# A nanobody against an Amycolatopsis acyl carrier protein

The starting design was a 121-residue nanobody that sat with all three CDR loops against an acyl carrier protein from Amycolatopsis, or possibly one domain of it.

Target sequence: MSTTEEQVRTLLIEKLRVKPDALGADVTLEELSFDSLVLIELSLLLEKRFGIRLAEGELTGEHSIAGVAELVDGKEAAVR

Starting nanobody: QVQLVESGGGLVQAGGSLRLSCAASGFTVSSVPTHWYRQAPGKEREWVAAIYRKRGRTHYADSVKGRFTISRDNAKNTVYLQMNSLKPEDTAVYYCNVVIYRLFREPEDYWGQGTQVTVSS

Modelled complex:
């Protein structure tokens, strides 16, 4: 599990109250019941935590936790 | 109004089986993950199993894998925990739990009242 993936897990657990023991890397955001408004909130949290920008629709319910980490990593690399 | 009501607990001998039910109201059970937790006397509440939204993928604590099965009946709006090969260390109060996300509000945890499972040797 990458450092970014652990930070994403921490955000989900602490800010969005996801249960830590049931949070596998391949669980998708829609499986966690994240609708479009929760996804917007998560996008804002990710932008703040990682210093990145996410366009509308870049983060989707089809993303896994690992997929979110990959998205963040790609954005961080582009920033520098 | 969201409510969860557990049932099906009882006294059973080691090696026996029980099926717990978590009847949900105020929301559609397939729309959120449902978790089972248990709490033995003098111990912290521990996670047991989860069934995820939609496709109903399942996940289990190592201590119960192969013995417990979580399932869902969408028509009855109910989640089940089938417990086989029960051991005295499975003795606990079993709770079901969901988290509901609402617009412009903090996510809300909901717990049932719990159902006692006692496994005698």
């Amino acid at each position: 599990m990458s450092t970014t993936e652990e930070q994403v897990r921490t955000l989900l657990i602490e800010k969005l109250r996801v249960k830590p023991d049931a949070l596998g890397a391949d669980v998708t955001l829609e499986e966690l019941s994240f609708d479009s408004l929760v996804l917007i909130e998560l996008s804002l949290l990710l932008e703040k935590r990682f210093g990145i920008r996410l366009a509308e629709g870049e983060l989707t319910g089809e993303h896994s936790i690992a997929g979110v980490a990959e998205l963040v990593d790609g954005k961080e690399a582009a920033v520098r | 109004q969201v409510q969860l009501v557990e049932s099906g607990g009882g006294l059973v001998q080691a090696g026996g089986s029980l099926r717990l039910s978590c009847a949900a109201s105020g929301f559609t059970v397939s729309s959120v993950p449902t978790h089972w937790y248990r709490q033995a006397p003098g111990k912290e509440r521990e996670w047991v199993a989860a069934i995820y939204r939609k496709r109903g993928r399942t996940h289990y604590a190592d201590s119960v894998k192969g013995r417990f099965t979580i399932s869902r009946d969408n028509a009855k709006n109910t989640v089940y925990l089938q417990m086989n090969s029960l051991k005295p260390e499975d003795t606990a109060v079993y709770y079901c739990n969901v988290v509901i996300y609402r617009l412009f509000r903090e996510p809300e945890d909901y717990w049932g009242q719990g159902t006692q499972v006692t496994v005698s040797s």

Numbering runs sequentially along each chain and follows no antibody scheme. All structures were computed, and each effect came from comparing predicted interfaces, with nothing measured.

The binder's CDR1 lay against target L32 and S33, while CDR2 covered target A22 and the acidic stretch around D26, E30 and E31. CDR3 reached a hydrophobic patch formed by target L16, F34, L37 and V38. Each candidate was made from the working design, meaning the best one up to that point.

## The CDR1 edge

The first replacement was P33N, at a binder proline that rested against target L32. Predicted binding strength for this candidate seemed lower than for the starting design. No reliable pose emerged, so there were no new contacts to read. A polar amide may simply have been a poor neighbor for leucine.

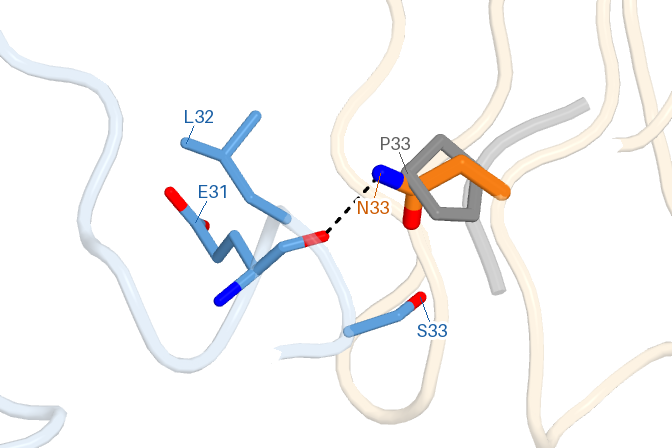
P33N near target E31, L32 and S33, with the old side chain in gray, the new one in orange and target residues in blue. Dashes in these pictures mark polar contacts in a single prediction; only those that persist from model to model count as bonds in the text.

S31H replaced a binder serine that only grazed target S33. One would expect this variant to bind about as tightly as the working design. The histidine made equally little contact, which probably explained the tie, although binder K54 did settle against target E30. The serine stayed.

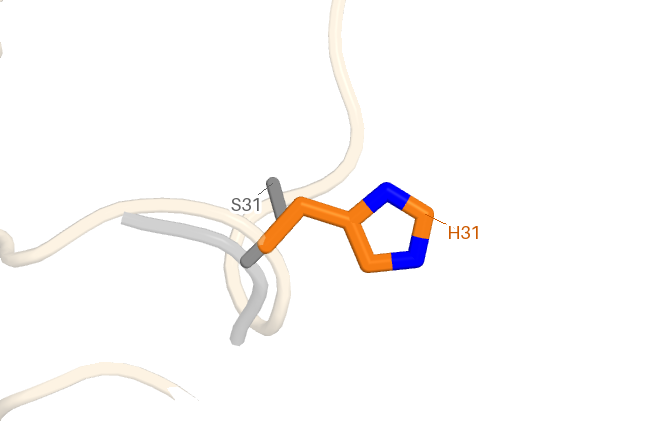
S31H, with no target residue near enough to be drawn.

S31P put proline at the same peripheral position. With this replacement, predicted binding went down. The complex could not be modelled with confidence. Since histidine had been tolerated, proline's restricted backbone and missing amide hydrogen may have disturbed the loop.

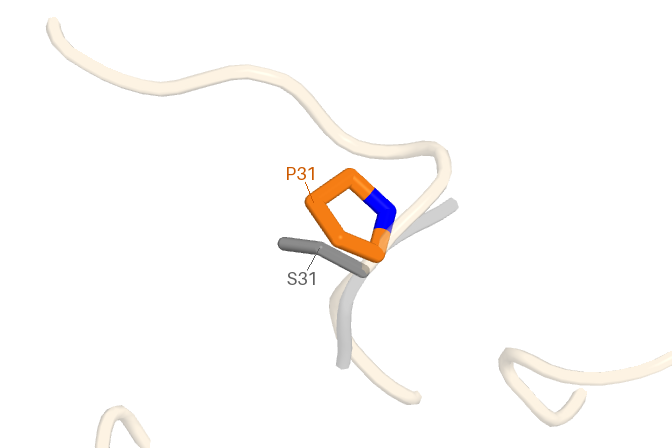
S31P, with no target residue within drawing range.

## CDR2 and its neighbors along the acidic stretch

R53H changed a binder arginine that hydrogen-bonded to the backbone of target E30, lay against E31 and S33, and shared a backbone-to-backbone hydrogen bond with E31. Against the working design, it won on predicted binding and was carried forward. Histidine kept everything except the bond to E30, so the contacts did not explain the gain. Arginine had formed no salt bridge here, and its long, flexible side chain may have offered little.

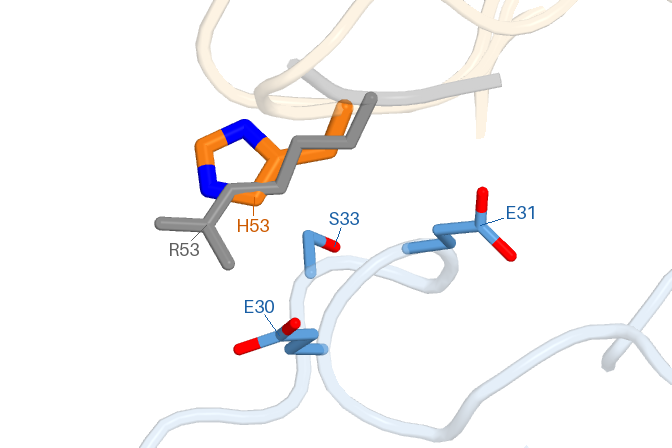
R53H beside target E30, E31 and S33.

The next candidate combined P33L and K54G. Binder P33 touched target L32, while K54 by now leaned on target E30 and formed a salt bridge with it. The pair vs. the working design was predicted to be stronger, and both replacements were kept.

Binder L33 still met target L32, G54 made no lasting contact, and binder R57 lost its hydrogen bond to the backbone of target D26. Leucine may have offered a better hydrophobic fit, or glycine may have eased the CDR2 turn. Neither replacement was tested alone, so the credit could not be divided.

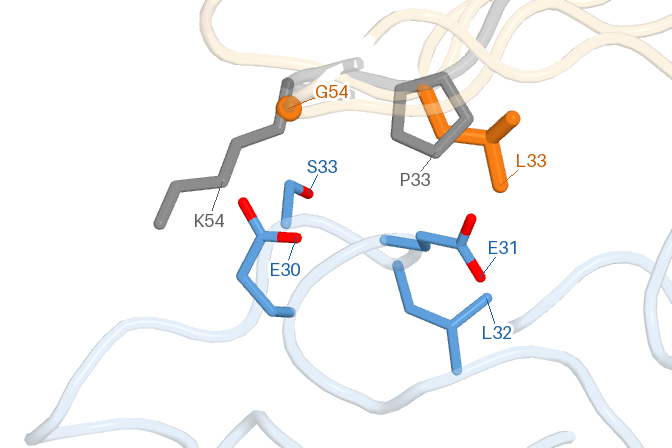
P33L and K54G with target E30, E31, L32 and S33.

H53N returned to the binder histidine, which now touched target E30, E31 and S33 and hydrogen-bonded to the backbones of E30 and E31. Built from the working design, this variant was modelled as neither the stronger nor the weaker binder. Asparagine preserved those bonds and the packing against E31 and S33, which plausibly accounted for the tie. The backbone of binder L33 also gained a hydrogen bond to target S33. Histidine was retained.

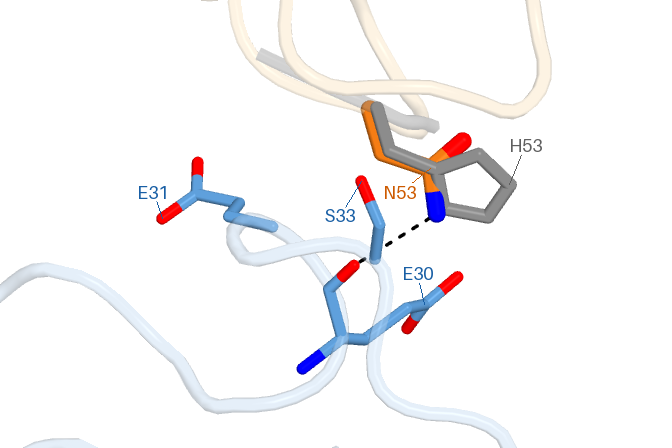
H53N alongside target E30, E31 and S33.

Y52F removed the hydroxyl from a binder tyrosine that hydrogen-bonded to the backbone of target A22 and nestled against A22, V27 and E31. Predicted binding strength seemed far lower than for the working design. Phenylalanine kept the packing but lost the hydrogen bond, and the link from binder L33 to target S33 appeared again without rescuing it. Because the two side chains differ only by that hydroxyl, this was good reason to infer that the bond to A22 mattered.

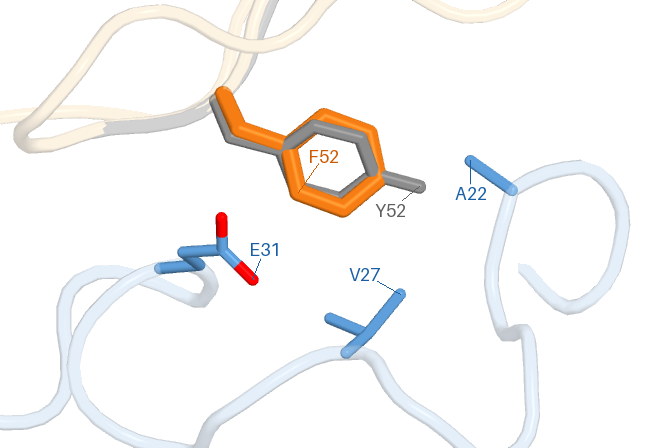
Y52F against target A22, V27 and E31.

## CDR3 and the hydrophobic patch

Y101M replaced a binder tyrosine that lay across target L16, F34 and V38 while hydrogen-bonding to the L16 backbone. One would expect this variant to bind much more weakly than the working design. Methionine reached F34 and V38 but lost L16 entirely, and binder L33 came away from target L32. New contacts from the binder's S31 backbone to target S33 and from binder V99 to target K19 did not compensate. A flexible hydrophobic chain apparently could not stand in for the phenol ring.

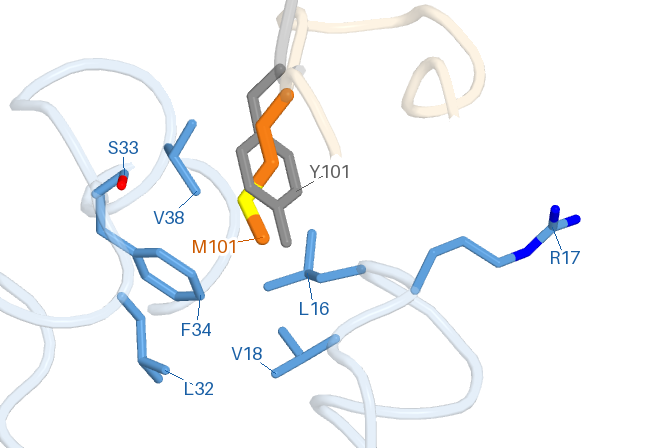
Y101M among target L16, R17, V18, L32, S33, F34 and V38.

Y101I offered the same patch a branched side chain in place of the tyrosine. With this replacement, computed binding dropped sharply. Isoleucine touched L16, F34 and V38, yet the hydrogen bond was gone and binder L33 again lost target L32. Touching the same residues was apparently not enough without tyrosine's shape or hydroxyl.

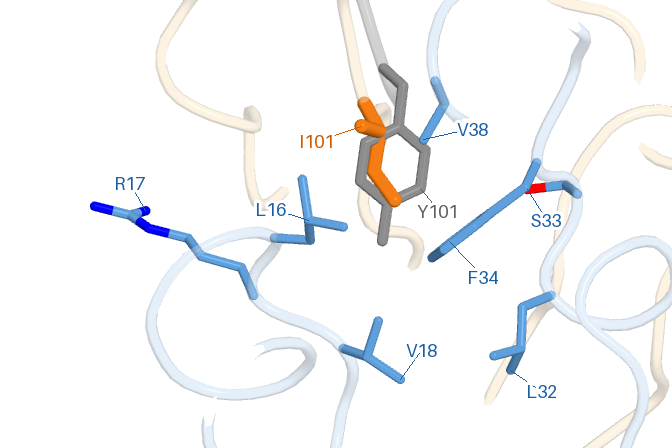
Y101I with target L16, F34, V38 and the surrounding residues.

Y52F and Y101D were then combined, replacing the binder tyrosines that bonded to the backbones of target A22 and L16. Against the working design, the pair lost heavily on predicted binding. No trustworthy pose was obtained. A carboxylate would be expected to suit a hydrophobic patch poorly, but Y52F was already very costly alone, so the aspartate's share remained unknown.

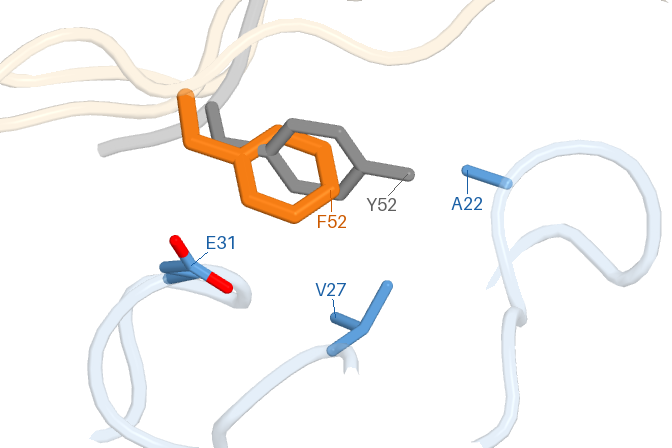
The Y52F replacement of this pair, near target A22, V27 and E31.

Y101V put a small branched residue where the tyrosine spanned target L16, F34 and V38. This candidate vs. the working design was far weaker in the prediction. Valine held only V38, made no bond to L16, and left binder L33 out of contact with target L32. It was probably too short to bridge the patch.

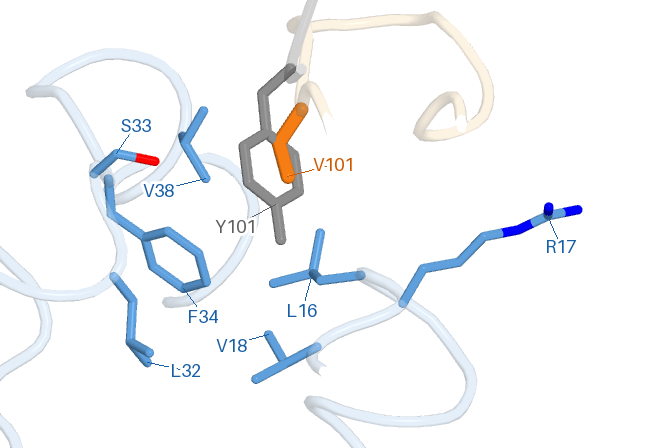
Y101V facing target L16, F34, V38 and their neighbors.

V99F enlarged a binder residue that only brushed target R17 and K19. Built from the working design, it was predicted to be much the weaker binder. The ring did press against R17 and K19, and other contacts appeared: binder H35 with target A22, binder Y37 with target D21, and binder R57 with the target D26 backbone.

However, binder Y101 lost its bond to target L16, binder H35 left target K19, and binder L33 left target L32. The extra bulk seemed to have shifted the nanobody, trading useful contacts for less useful ones.

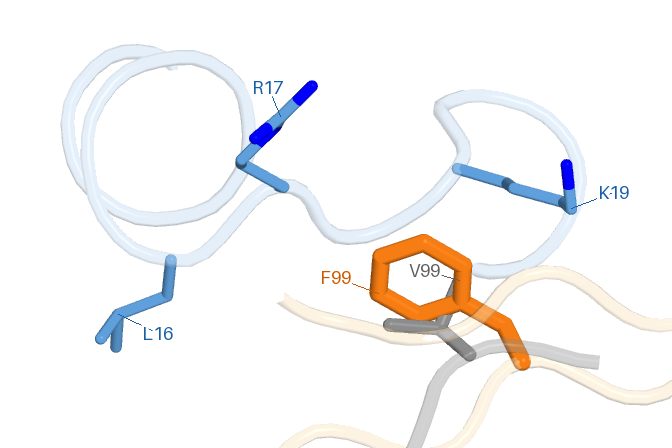
V99F next to target L16, R17 and K19.

Another candidate paired Y101V with L103D, changing both the tyrosine on the patch and the binder leucine that rested on target L37. With both replacements, modelled binding fell steeply. Valine again held only V38, aspartate found no stable partner, and binder L33 lost target L32. Binder R57 regained the target D26 backbone and binder F104 met target E41, without making up the deficit. Since Y101V alone caused a large loss, little could be concluded about L103D.

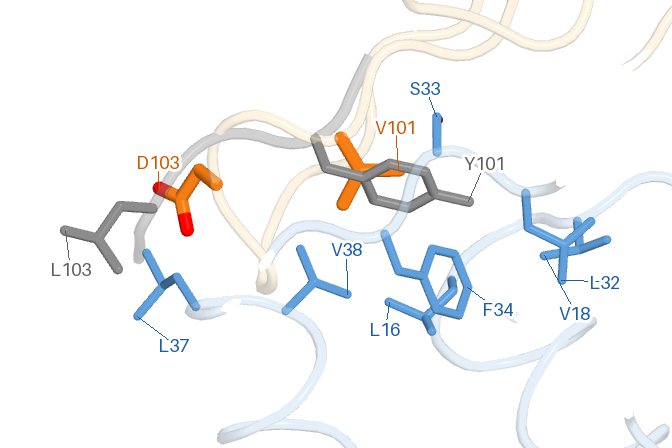
Y101V and L103D by target L16, F34, L37, V38 and nearby residues.

Y101L tried leucine in place of the tyrosine's ring and its bond to target L16. Predicted binding strength seemed far below that of the working design. Leucine touched F34 and V38 but missed L16, and binder L33 once more parted from target L32. Every aliphatic replacement had thus lost both the hydrogen bond and that CDR1 contact, suggesting that Y101 helped seat the neighboring loop too.

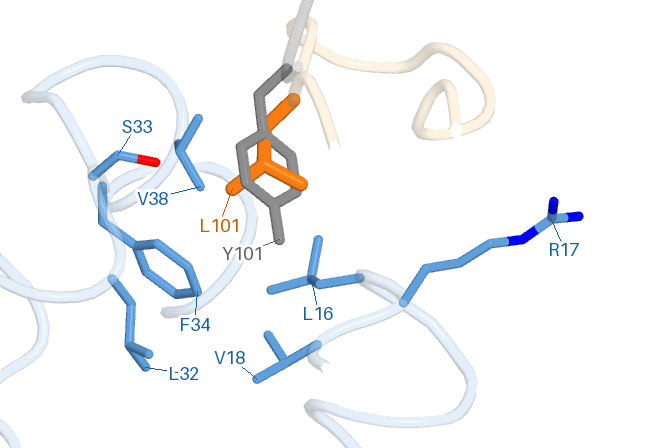
Y101L near target L16, R17, V18, L32, S33, F34 and V38.

## The CDR2 turn

G54A added a methyl group to a binder glycine that had no persistent target contact. One would expect this variant to bind far more weakly than the working design. Alanine just skimmed target E30, and the backbone of binder L33 bonded to target S33, neither of which explained so large a loss. The turn may have adopted a shape that only glycine accommodated easily, although the earlier lysine showed that other residues could sit here in a different context.

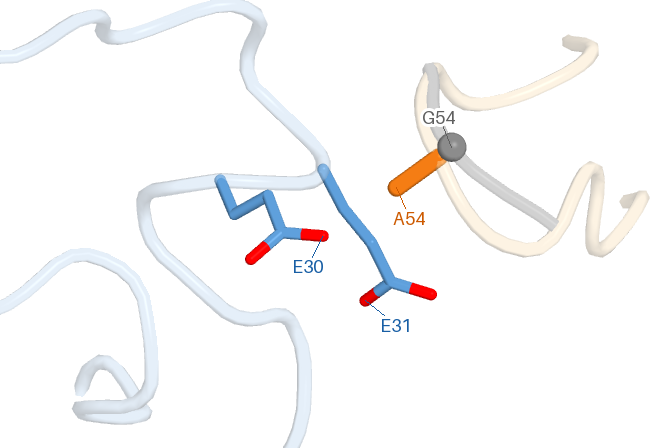
G54A beside target E30 and E31.

H53A trimmed the binder histidine that touched target E30, E31 and S33 and bonded to the E30 and E31 backbones. With this replacement, predicted binding went up, and it was kept. Alanine retained only the packing and the backbone-to-backbone bond with E31. The link from binder L33 to target S33 appeared too, but it had also accompanied a tie and large losses.

All residues tried at position 53 shared the backbone bond to E31, so the larger side chains were probably dispensable. Alanine may have let the loop settle more easily, though size alone could not explain why asparagine merely tied with histidine.

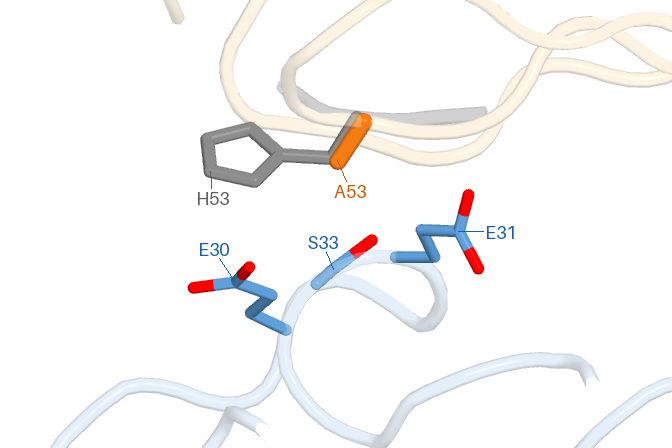
H53A near target E30, E31 and S33.

## The whole interface

The best design overall carried P33L, R53A and K54G. It had a confidently modelled interface and was predicted to bind far better than the starting nanobody.

Final sequence: QVQLVESGGGLVQAGGSLRLSCAASGFTVSSVLTHWYRQAPGKEREWVAAIYAGRGRTHYADSVKGRFTISRDNAKNTVYLQMNSLKPEDTAVYYCNVVIYRLFREPEDYWGQGTQVTVSS

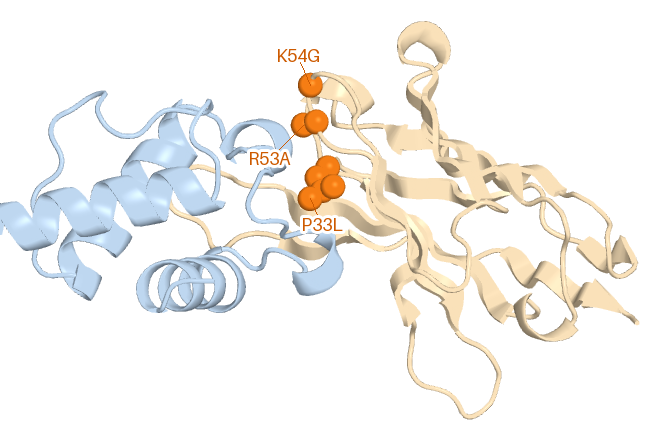
The final complex, with the target in pale blue, the binder in pale orange and side chains that differ from the start as orange spheres.

Above all, the predictions favored tyrosines at binder positions 52 and 101, each combining packing with a hydrogen bond to the target backbone, at A22 and L16 respectively. Position 52 needed its hydroxyl. Aliphatic residues could not replace Y101, although ring and hydroxyl were never tested separately there.

Around those anchors, the predictions favored alanine at binder position 53, glycine at 54, and a nonpolar residue at 33 facing target L32. They disfavored proline at 31, asparagine at 33, alanine at 54 and a bulky ring at 99.

The best design also kept salt bridges from binder R57 to target D26 and E31, and from binder D109 to target K19. Binder H35, W47, L103 and P107 supplied packing, but none of these supporting residues was replaced alone. For this target, the predictions favored well-seated tyrosines and a compact CDR2 turn over simply adding contacts.